The target is a conserved domain protein from Pseudomonas. Its binding site is a largely helical surface, rich in leucine and other nonpolar residues, with polar and charged side chains and short stretches of loop alongside.

Target sequence: MSRTGARDKARRQLTETLALLTQAVSLLSKSRVVLKRSRSTDAAECLAMIESFCSCPLPTHPNQHPDNLAVDRFATAMKTKLAEGRAKGRDSWDMPWVKDQQLAEHLVKHLPKGNSGNFEDIANFAMMLHQRGADPHELTVAYAAIRQGSDQ

The starting design is a 63-residue minibinder with three helices: MAEFTAEQREEHIEKLREFVAIFDRGIRSGDPDLKPKLSDPERPDSLVYHGRKLSEILAALEA

Here is the predicted structure of the unmutated complex.
């Protein structure tokens, strides 16, 4: 227990440290723009320190923030669901004869299903629409249309 | 991927601590042409805002 607990704490501290230092790099980059307009000695010193700090290597962990890790786990589930769909012959979503409206309607129809894999289905339809450059208003139209059909 | 040791962590914190001290001194003695922008702590593009946020980051790293 104590070895596992110490390792979990160290991992959490590392993740927190990298997130904070990444934020610091971003703020320093923005400050550089403002400081370049000054001729003061202090501004020049700050600029030199910004370059030194930003050139200091940080371990690159693009998936270290907890949000990024959650997105990566969900992306794996999304890929699995897409592969299941391909095995059933559902692999044409990127073809020209598939309409954005059809994908939007599929997304909206999935909202009330509540079955296993439904989160992945909804997210994959959103991904398909995003990848195709669809207008997000297509979902507004699809939602309105399905409500009208339901009202008869 | 390279390991991030306690020594590397402390090195980065020390560098950030030194920068914040110099940055605050530079802002307070700052260029008159930049002074109005430096005095608005709520503008995200002001040096006062950046300095405040960097100090908060340093405090979090040191906790």
């Amino acid at each position: 227990m104590s070895r596992t607990g110490a390792r979990d704490k160290a991992r959490r501290q590392l993740t927190e440290t990298l997130a904070l230092l990444t934020q610091a790099v971003s703020l320093l980059s923005k400050s550089r723009v403002v400081l370049k307009r000054s001729r003061s000695t202090d501004a020049a010193e700050c600029l030199a320190m910004i370059e030194s700090f930003c050139s200091c290597p940080l371990p690159t962990h693009p998936n270290q923030h907890p949000d990024n890790l959650a997105v990566d786990r969900f992306a794996t589930a999304m890929k699995t669901k897409l592969a299941e769909g391909r095995a059933k012959g559902r692999d044409s979503w990127d073809m020209p004869w598939v309409k954005d409206q059809q994908l939007a309607e599929h997304l909206v129809k999935h909202l009330p299903k509540g079955n296993s894999g439904n989160f992945e289905d909804i997210a994959n339809f959103a991904m398909m629409l995003h990848q195709r450059g669809a207008d997000p208003h297509e979902l507004t139209v699809a939602y309105a249309a399905i409500r009208q059909g339901s009202d008869q | 991927m390279a390991e991030f040791t306690a020594e590397q962590r402390e090195e980065h914190i020390e560098k950030l601590r030194e920068f914040v001290a110099i940055f605050d001194r530079g802002i307070r003695s700052g260029d008159p042409d930049l002074k109005p922008k430096l005095s608005d702590p709520e503008r995200p593009d002001s040096l006062v805002y950046h300095g405040r946020k960097l100090s908060e980051i340093l405090a979090a790293l040191e906790a």

All structures and effects on binding described here are computed predictions, not measurements. Each design is compared with the baseline, the best design up to that point, and every mutation is in the binder.

## Design 1: Glu11Ala

Glu11Ala ranks about level with the starting design, which remains the baseline. Neither side chain at this helix 1 position makes a steady contact with the target. Elsewhere, binder Ser29 loses its hydrogen bond to target Asp42 at no apparent cost.

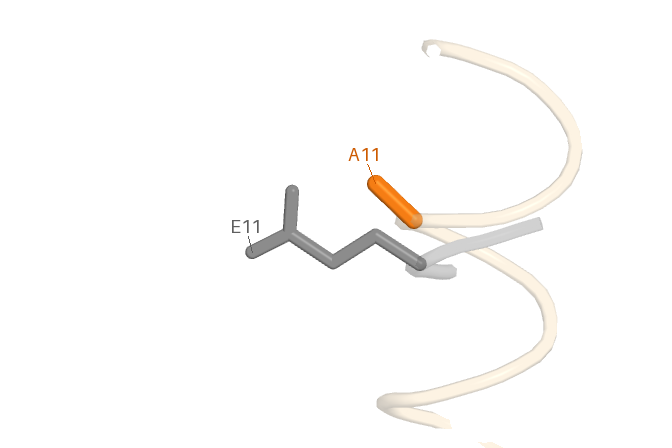
Glu11Ala, with the old side chain gray and the new one orange; target residues, blue in close-ups, are here too distant to draw. In every panel, a dashed line is a polar contact in that particular model; the discussion ignores those that don't recur across predictions.

## Design 2: Lys37Arg

Lys37Arg leaves the ranking essentially unchanged and is not kept. Binder Lys37, in helix 2, lies close to the positive charge of target Arg37. Arginine is also positive, so the pairing of like charges persists.

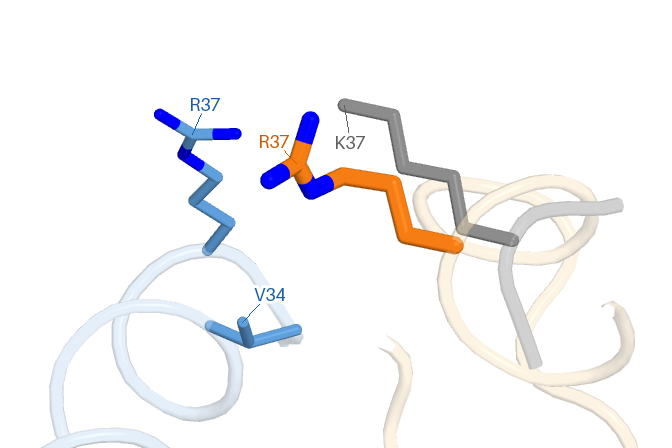
Lys37Arg beside target Val34 and Arg37.

## Design 3: Lys37Tyr

With Lys37Tyr, the design ranks higher and becomes the baseline. The neutral tyrosine rests against target Val34 and Arg37 and forms a hydrogen bond with the arginine. Relief of charge repulsion, together with the added packing, probably explains why tyrosine helps where arginine does not.

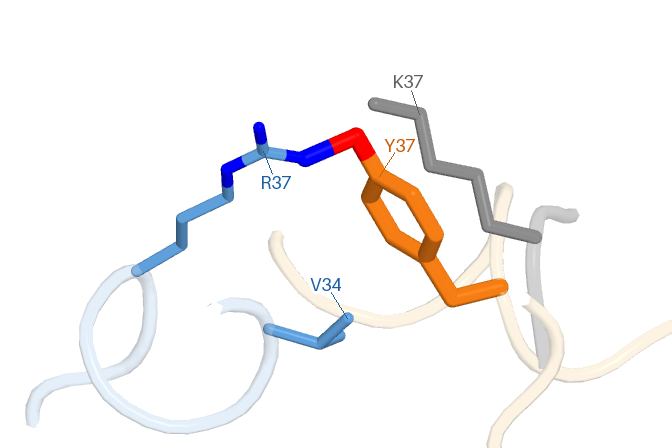
Lys37Tyr beside target Val34 and Arg37.

## Design 4: His12Phe

His12Phe ranks lower and is dropped. In helix 1, binder His12 contacts target Leu21, Phe53, Cys56 and Leu58 and hydrogen-bonds to the backbone of Pro57. Phenylalanine keeps most of this packing but loses Cys56 and cannot form the hydrogen bond. Either the missing bond or the fit of the larger ring may be responsible.

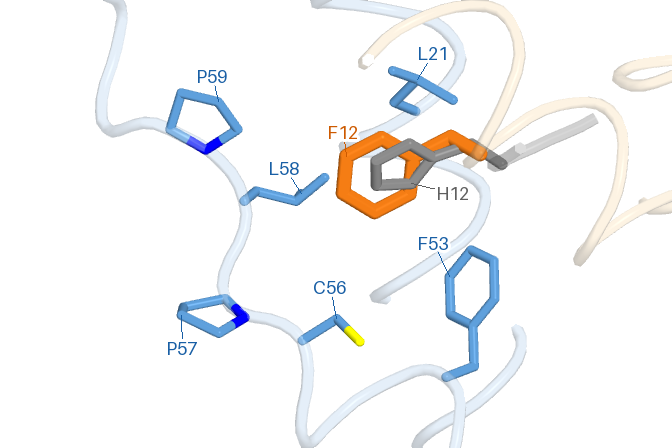
His12Phe among target Leu21, Phe53, Cys56, Pro57 and Leu58.

## Design 5: Phe19Leu

The Phe19Leu design ranks higher, and the mutation is carried forward with Lys37Tyr. Binder Phe19 projects from helix 1 toward target Leu28, Cys46, Met49 and Ile50. Leucine gives up Cys46 and reaches Phe53 while keeping the rest. A smaller, nonaromatic side chain may settle more easily into this hydrophobic patch.

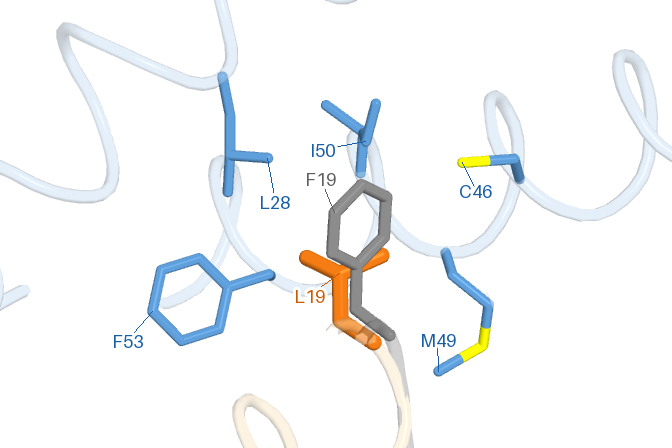
Phe19Leu against target Leu28, Cys46, Met49, Ile50 and Phe53.

## Design 6: Glu3Asp

Glu3Asp makes no appreciable difference to the ranking, and the baseline stands. Both acidic residues only graze target Pro59 from the binder's N-terminal loop, so shortening the side chain alters little at the interface.

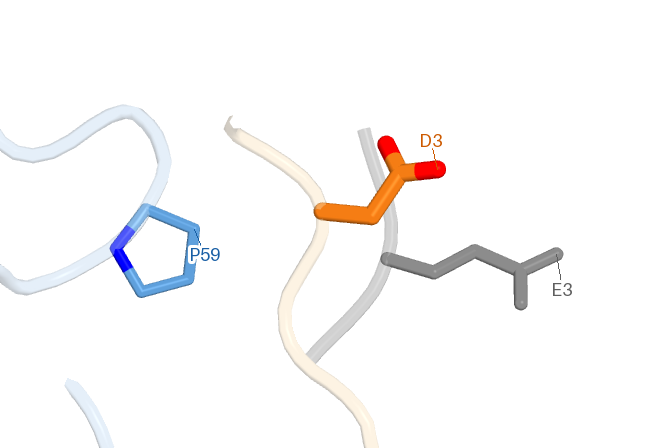
Glu3Asp near target Pro59.

## Design 7: Leu19Met

Leu19Met ranks alongside the baseline, so leucine stays. Methionine retains target Leu28, Met49 and Ile50 but not Phe53, while binder Phe23 gains contact with target Leu28. This suggests that leucine's advantage over phenylalanine lies in its nonaromatic shape more than in reaching Phe53.

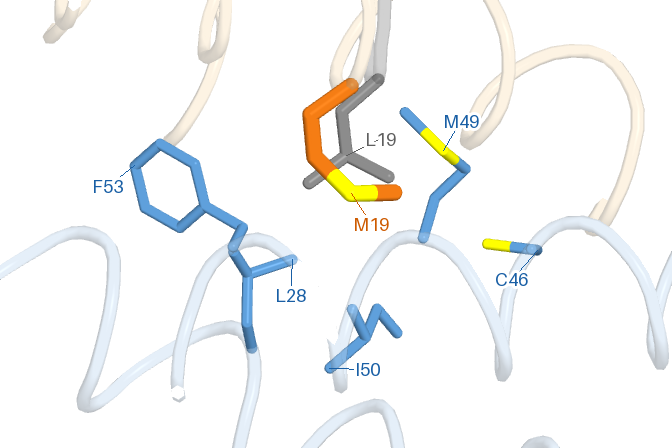
Leu19Met against target Leu28, Cys46, Met49, Ile50 and Phe53.

## Design 8: Phe4Leu

The ranking holds steady with Phe4Leu, which is not adopted. From the N-terminal loop, binder Phe4 covers target Leu14, Thr17, Leu21 and Pro59, whereas leucine meets only Leu18 and Pro59. New contacts elsewhere, including binder Leu61 with target Leu21, may compensate.

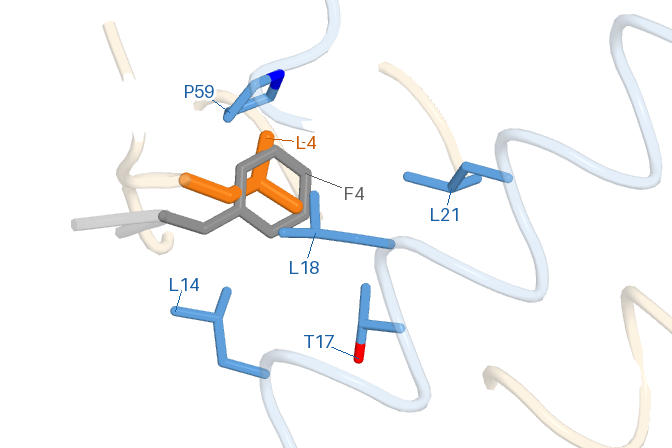
Phe4Leu with target Leu14, Thr17, Leu18, Leu21 and Pro59.

## Design 9: Ala60Met

Ala60Met ranks about the same as the baseline and is set aside. Near the end of helix 3, alanine already touches target Leu20, and the longer methionine finds no further partner.

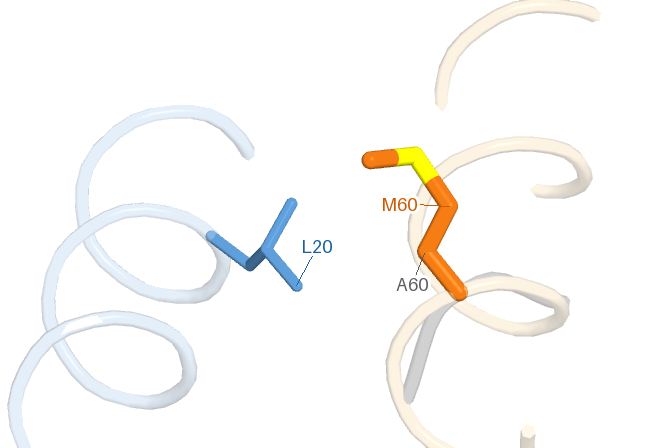
Ala60Met next to target Leu20.

## Design 10: Ile57Leu

Ile57Leu is neutral in the ranking, and isoleucine is retained. Both isomers lie against target Leu20, Gln23 and Ala24 from helix 3, so this surface appears indifferent to where the side chain branches.

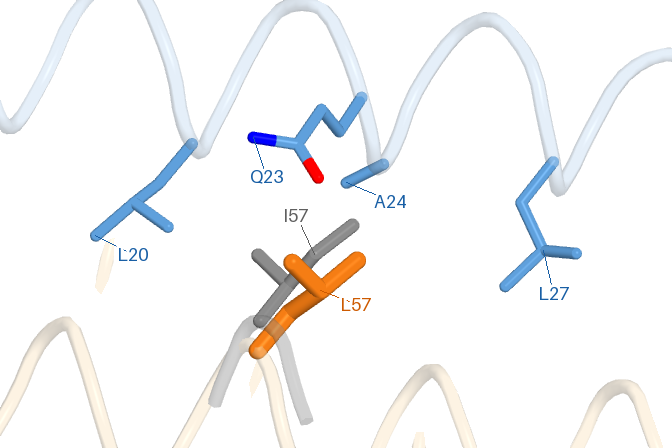
Ile57Leu facing target Leu20, Gln23, Ala24 and Leu27.

## Design 11: Asp33Gly

Asp33Gly ranks neither clearly higher nor lower, leaving the baseline in place. Binder Asp33 in helix 2 sits against target Ser38, while glycine only brushes target Arg37. The aspartate's contact seems to contribute little.

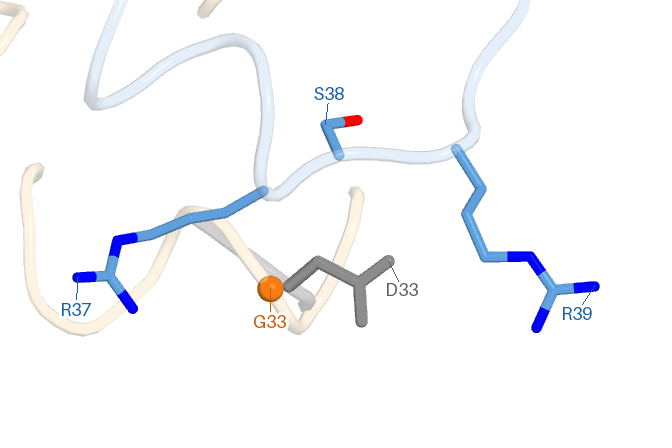
Asp33Gly near target Arg37, Ser38 and Arg39.

## Design 12: Leu61Phe

The Leu61Phe design ranks far lower and is discarded. Binder Leu61, at the end of helix 3, packs against target Thr17 and Leu20. Phenylalanine keeps both and adds Leu21, so the contacts alone do not explain the drop. One possibility is that the rigid ring is too bulky to sit comfortably against this target helix.

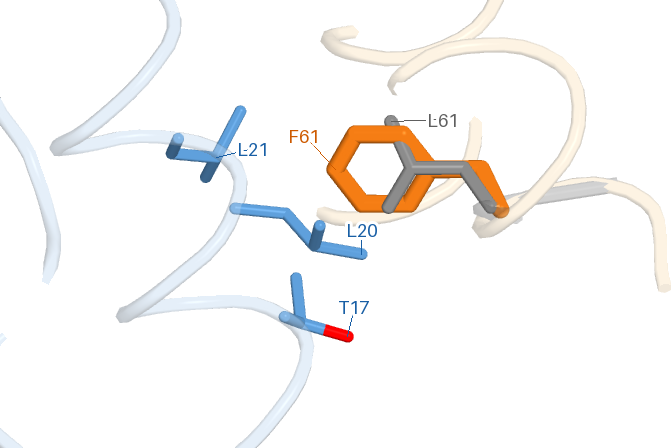
Leu61Phe against target Thr17, Leu20 and Leu21.

## Design 13: Phe4Ile

Phe4Ile ranks on a par with the baseline and is not carried forward. Isoleucine keeps target Leu14, Thr17 and Pro59 and exchanges Leu21 for Leu18. Taken with Phe4Leu, this suggests that an aliphatic side chain serves this loop position about as well as an aromatic one.

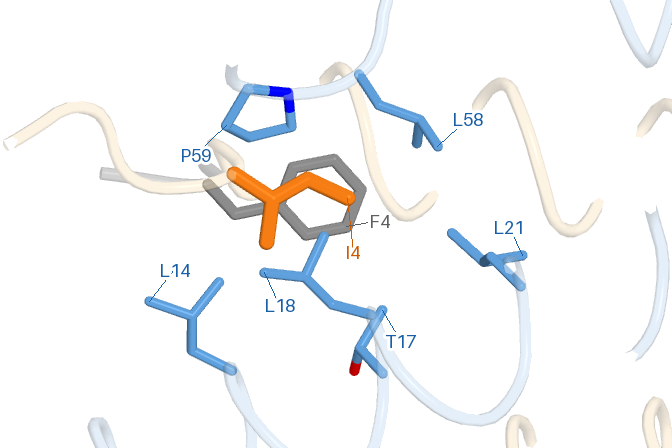
Phe4Ile with target Leu14, Thr17, Leu18, Leu21, Leu58 and Pro59.

## Design 14: Gly26Ile

Gly26Ile ranks higher and joins Lys37Tyr and Phe19Leu in the baseline. Glycine at this helix 1 position has no steady target contact, whereas isoleucine reaches target Leu35, Asp42 and Cys46. Nearby, binder Phe23 gains packing with target Leu28, and binder Arg25 with target Asp42. The likely benefit is that a hydrophobic side chain fills space that glycine leaves empty.

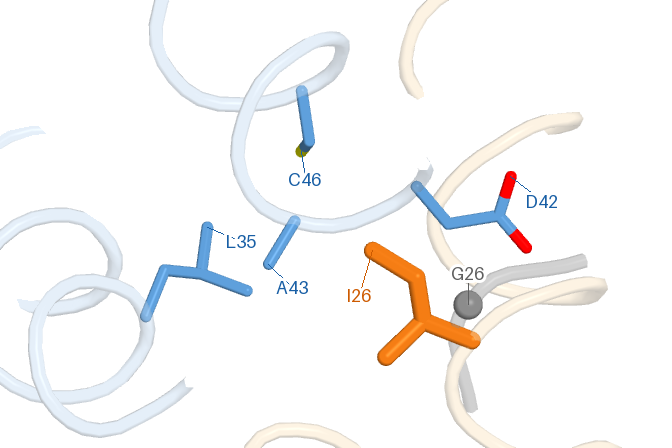
Gly26Ile among target Leu35, Asp42, Ala43 and Cys46.

## Design 15: His50Leu

His50Leu roughly matches the new baseline in rank and is not kept. Binder His50 in helix 3 contacts target Leu27, Lys30 and Ser31, with a hydrogen bond to the serine. Leucine loses that bond and Leu27, while binder Leu16 and Leu54 pick up target Ala24. The hydrogen bond appears dispensable, or is offset by this packing.

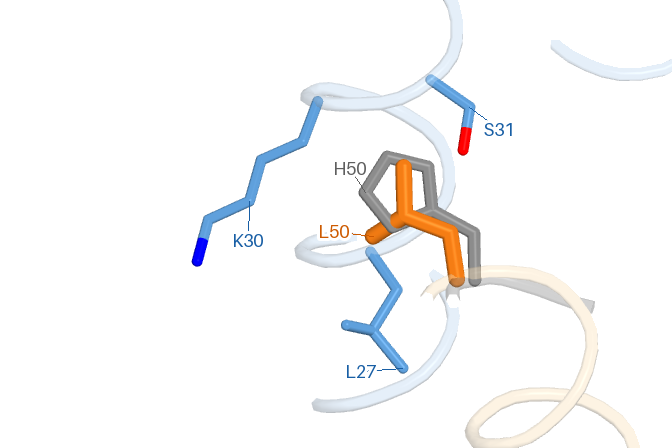
His50Leu facing target Leu27, Lys30 and Ser31.

## Design 16: Glu11Leu

With Glu11Leu the ranking barely moves, and glutamate stays. In this baseline, binder Glu11 has only a glancing contact with target Cys56, and leucine makes no steady contact. As with alanine, the result fits a position at the margin of the interface.

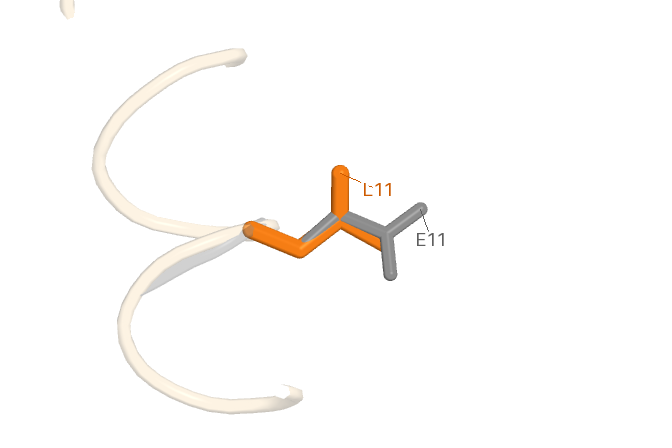
Glu11Leu, with the old binder superposed on the new pose and no target residue near enough to draw.

## Design 17: His12Ile

His12Ile ranks level with the baseline, which keeps histidine. Isoleucine preserves packing against target Leu21 and Phe53 and loses Cys56. Histidine lacks its earlier hydrogen bond to target Pro57 in this baseline, so the comparison differs from His12Phe. Histidine is apparently not essential, and losing Cys56 alone is unlikely to explain the phenylalanine result.

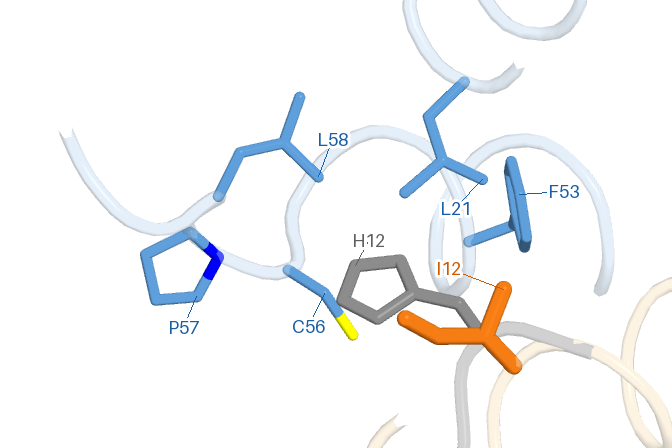
His12Ile among target Leu21, Phe53, Cys56, Pro57 and Leu58.

## Design 18: His50Gln

His50Gln produces no clear shift in rank and is not adopted. Glutamine keeps the contact with target Leu27 and the hydrogen bond to Ser31 but lets go of Lys30. Position 50 thus seems to accept both polar and nonpolar side chains of moderate size.

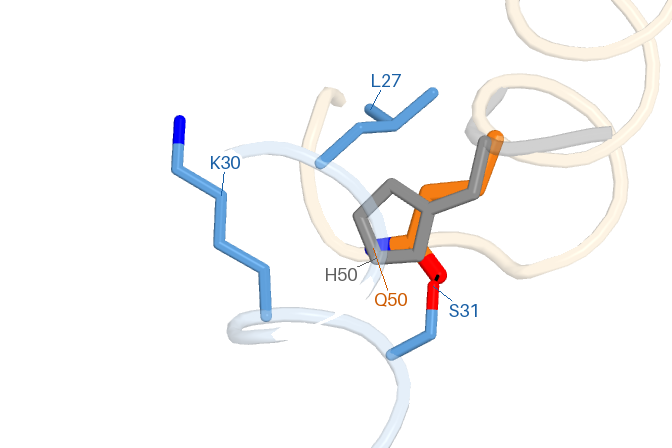
His50Gln facing target Leu27, Lys30 and Ser31.

## Design 19: Tyr37Glu

Tyr37Glu ranks about equal to the baseline, so tyrosine remains. Glutamate still touches target Val34 and replaces tyrosine's packing against target Arg37 with a salt bridge. Binder Asp33 also gains hydrogen bonds to target Arg37 and the Arg39 backbone. Since neutral and negative residues fare alike, avoiding a positive charge is probably what matters most here.

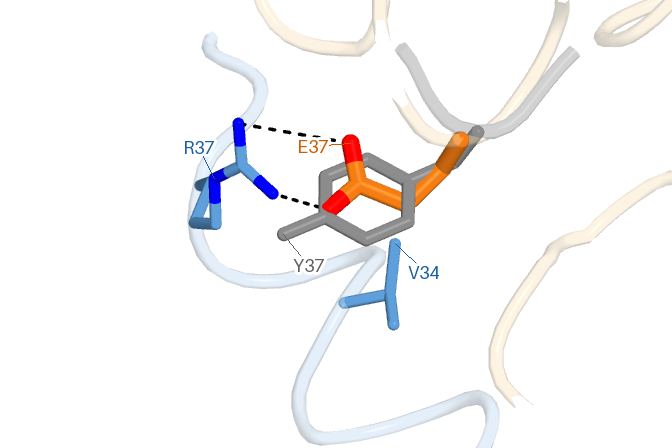
Tyr37Glu beside target Val34 and Arg37.

## Final design and target preferences

The best design carries Phe19Leu + Gly26Ile + Lys37Tyr. It ranks far higher than the starting design, and its interface is predicted with confidence.

Final sequence: MAEFTAEQREEHIEKLRELVAIFDRIIRSGDPDLKPYLSDPERPDSLVYHGRKLSEILAALEA

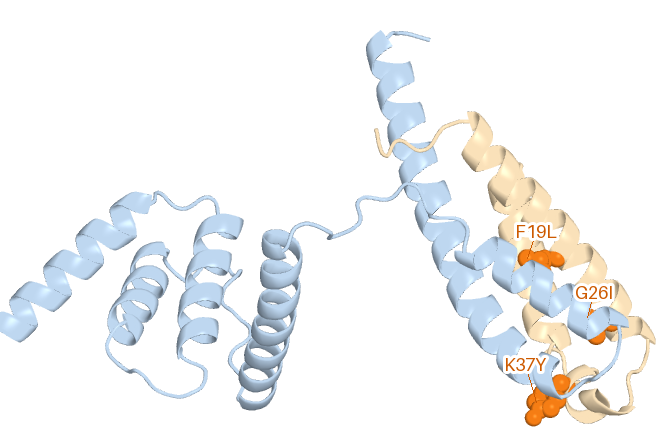
The final complex, with the target pale blue, the binder pale orange and the side chains of Phe19Leu + Gly26Ile + Lys37Tyr as orange spheres.

The predictions favor a hydrophobic face built from binder helices 1 and 3. On helix 1, position 19 does better with leucine or methionine than with phenylalanine against target Leu28, Met49 and Ile50. Position 26 prefers isoleucine to glycine, reaching target Leu35 and Cys46, and binder Ile22 and Phe23 continue the packing between these positions. On helix 3, binder Leu47, Leu54, Ile57 and Leu61 follow the target surface from Leu35 to Thr17.

Polar contacts border this face in the model. Binder Arg25 forms salt bridges with target Asp42 and Glu45, and binder Asp31 hydrogen-bonds to target Ser38 and Ser40, although no mutation tests either. Opposite target Arg37, binder position 37 is best served by tyrosine or glutamate. Binder positions 3, 4, 11, 33, 50, 57 and 60 tolerate the substitutions tried.

For predicted binding, the features to avoid are a positive charge at binder position 37, an unfilled space at 26, and phenylalanine at 12, 19 or especially 61, where leucine is strongly preferred.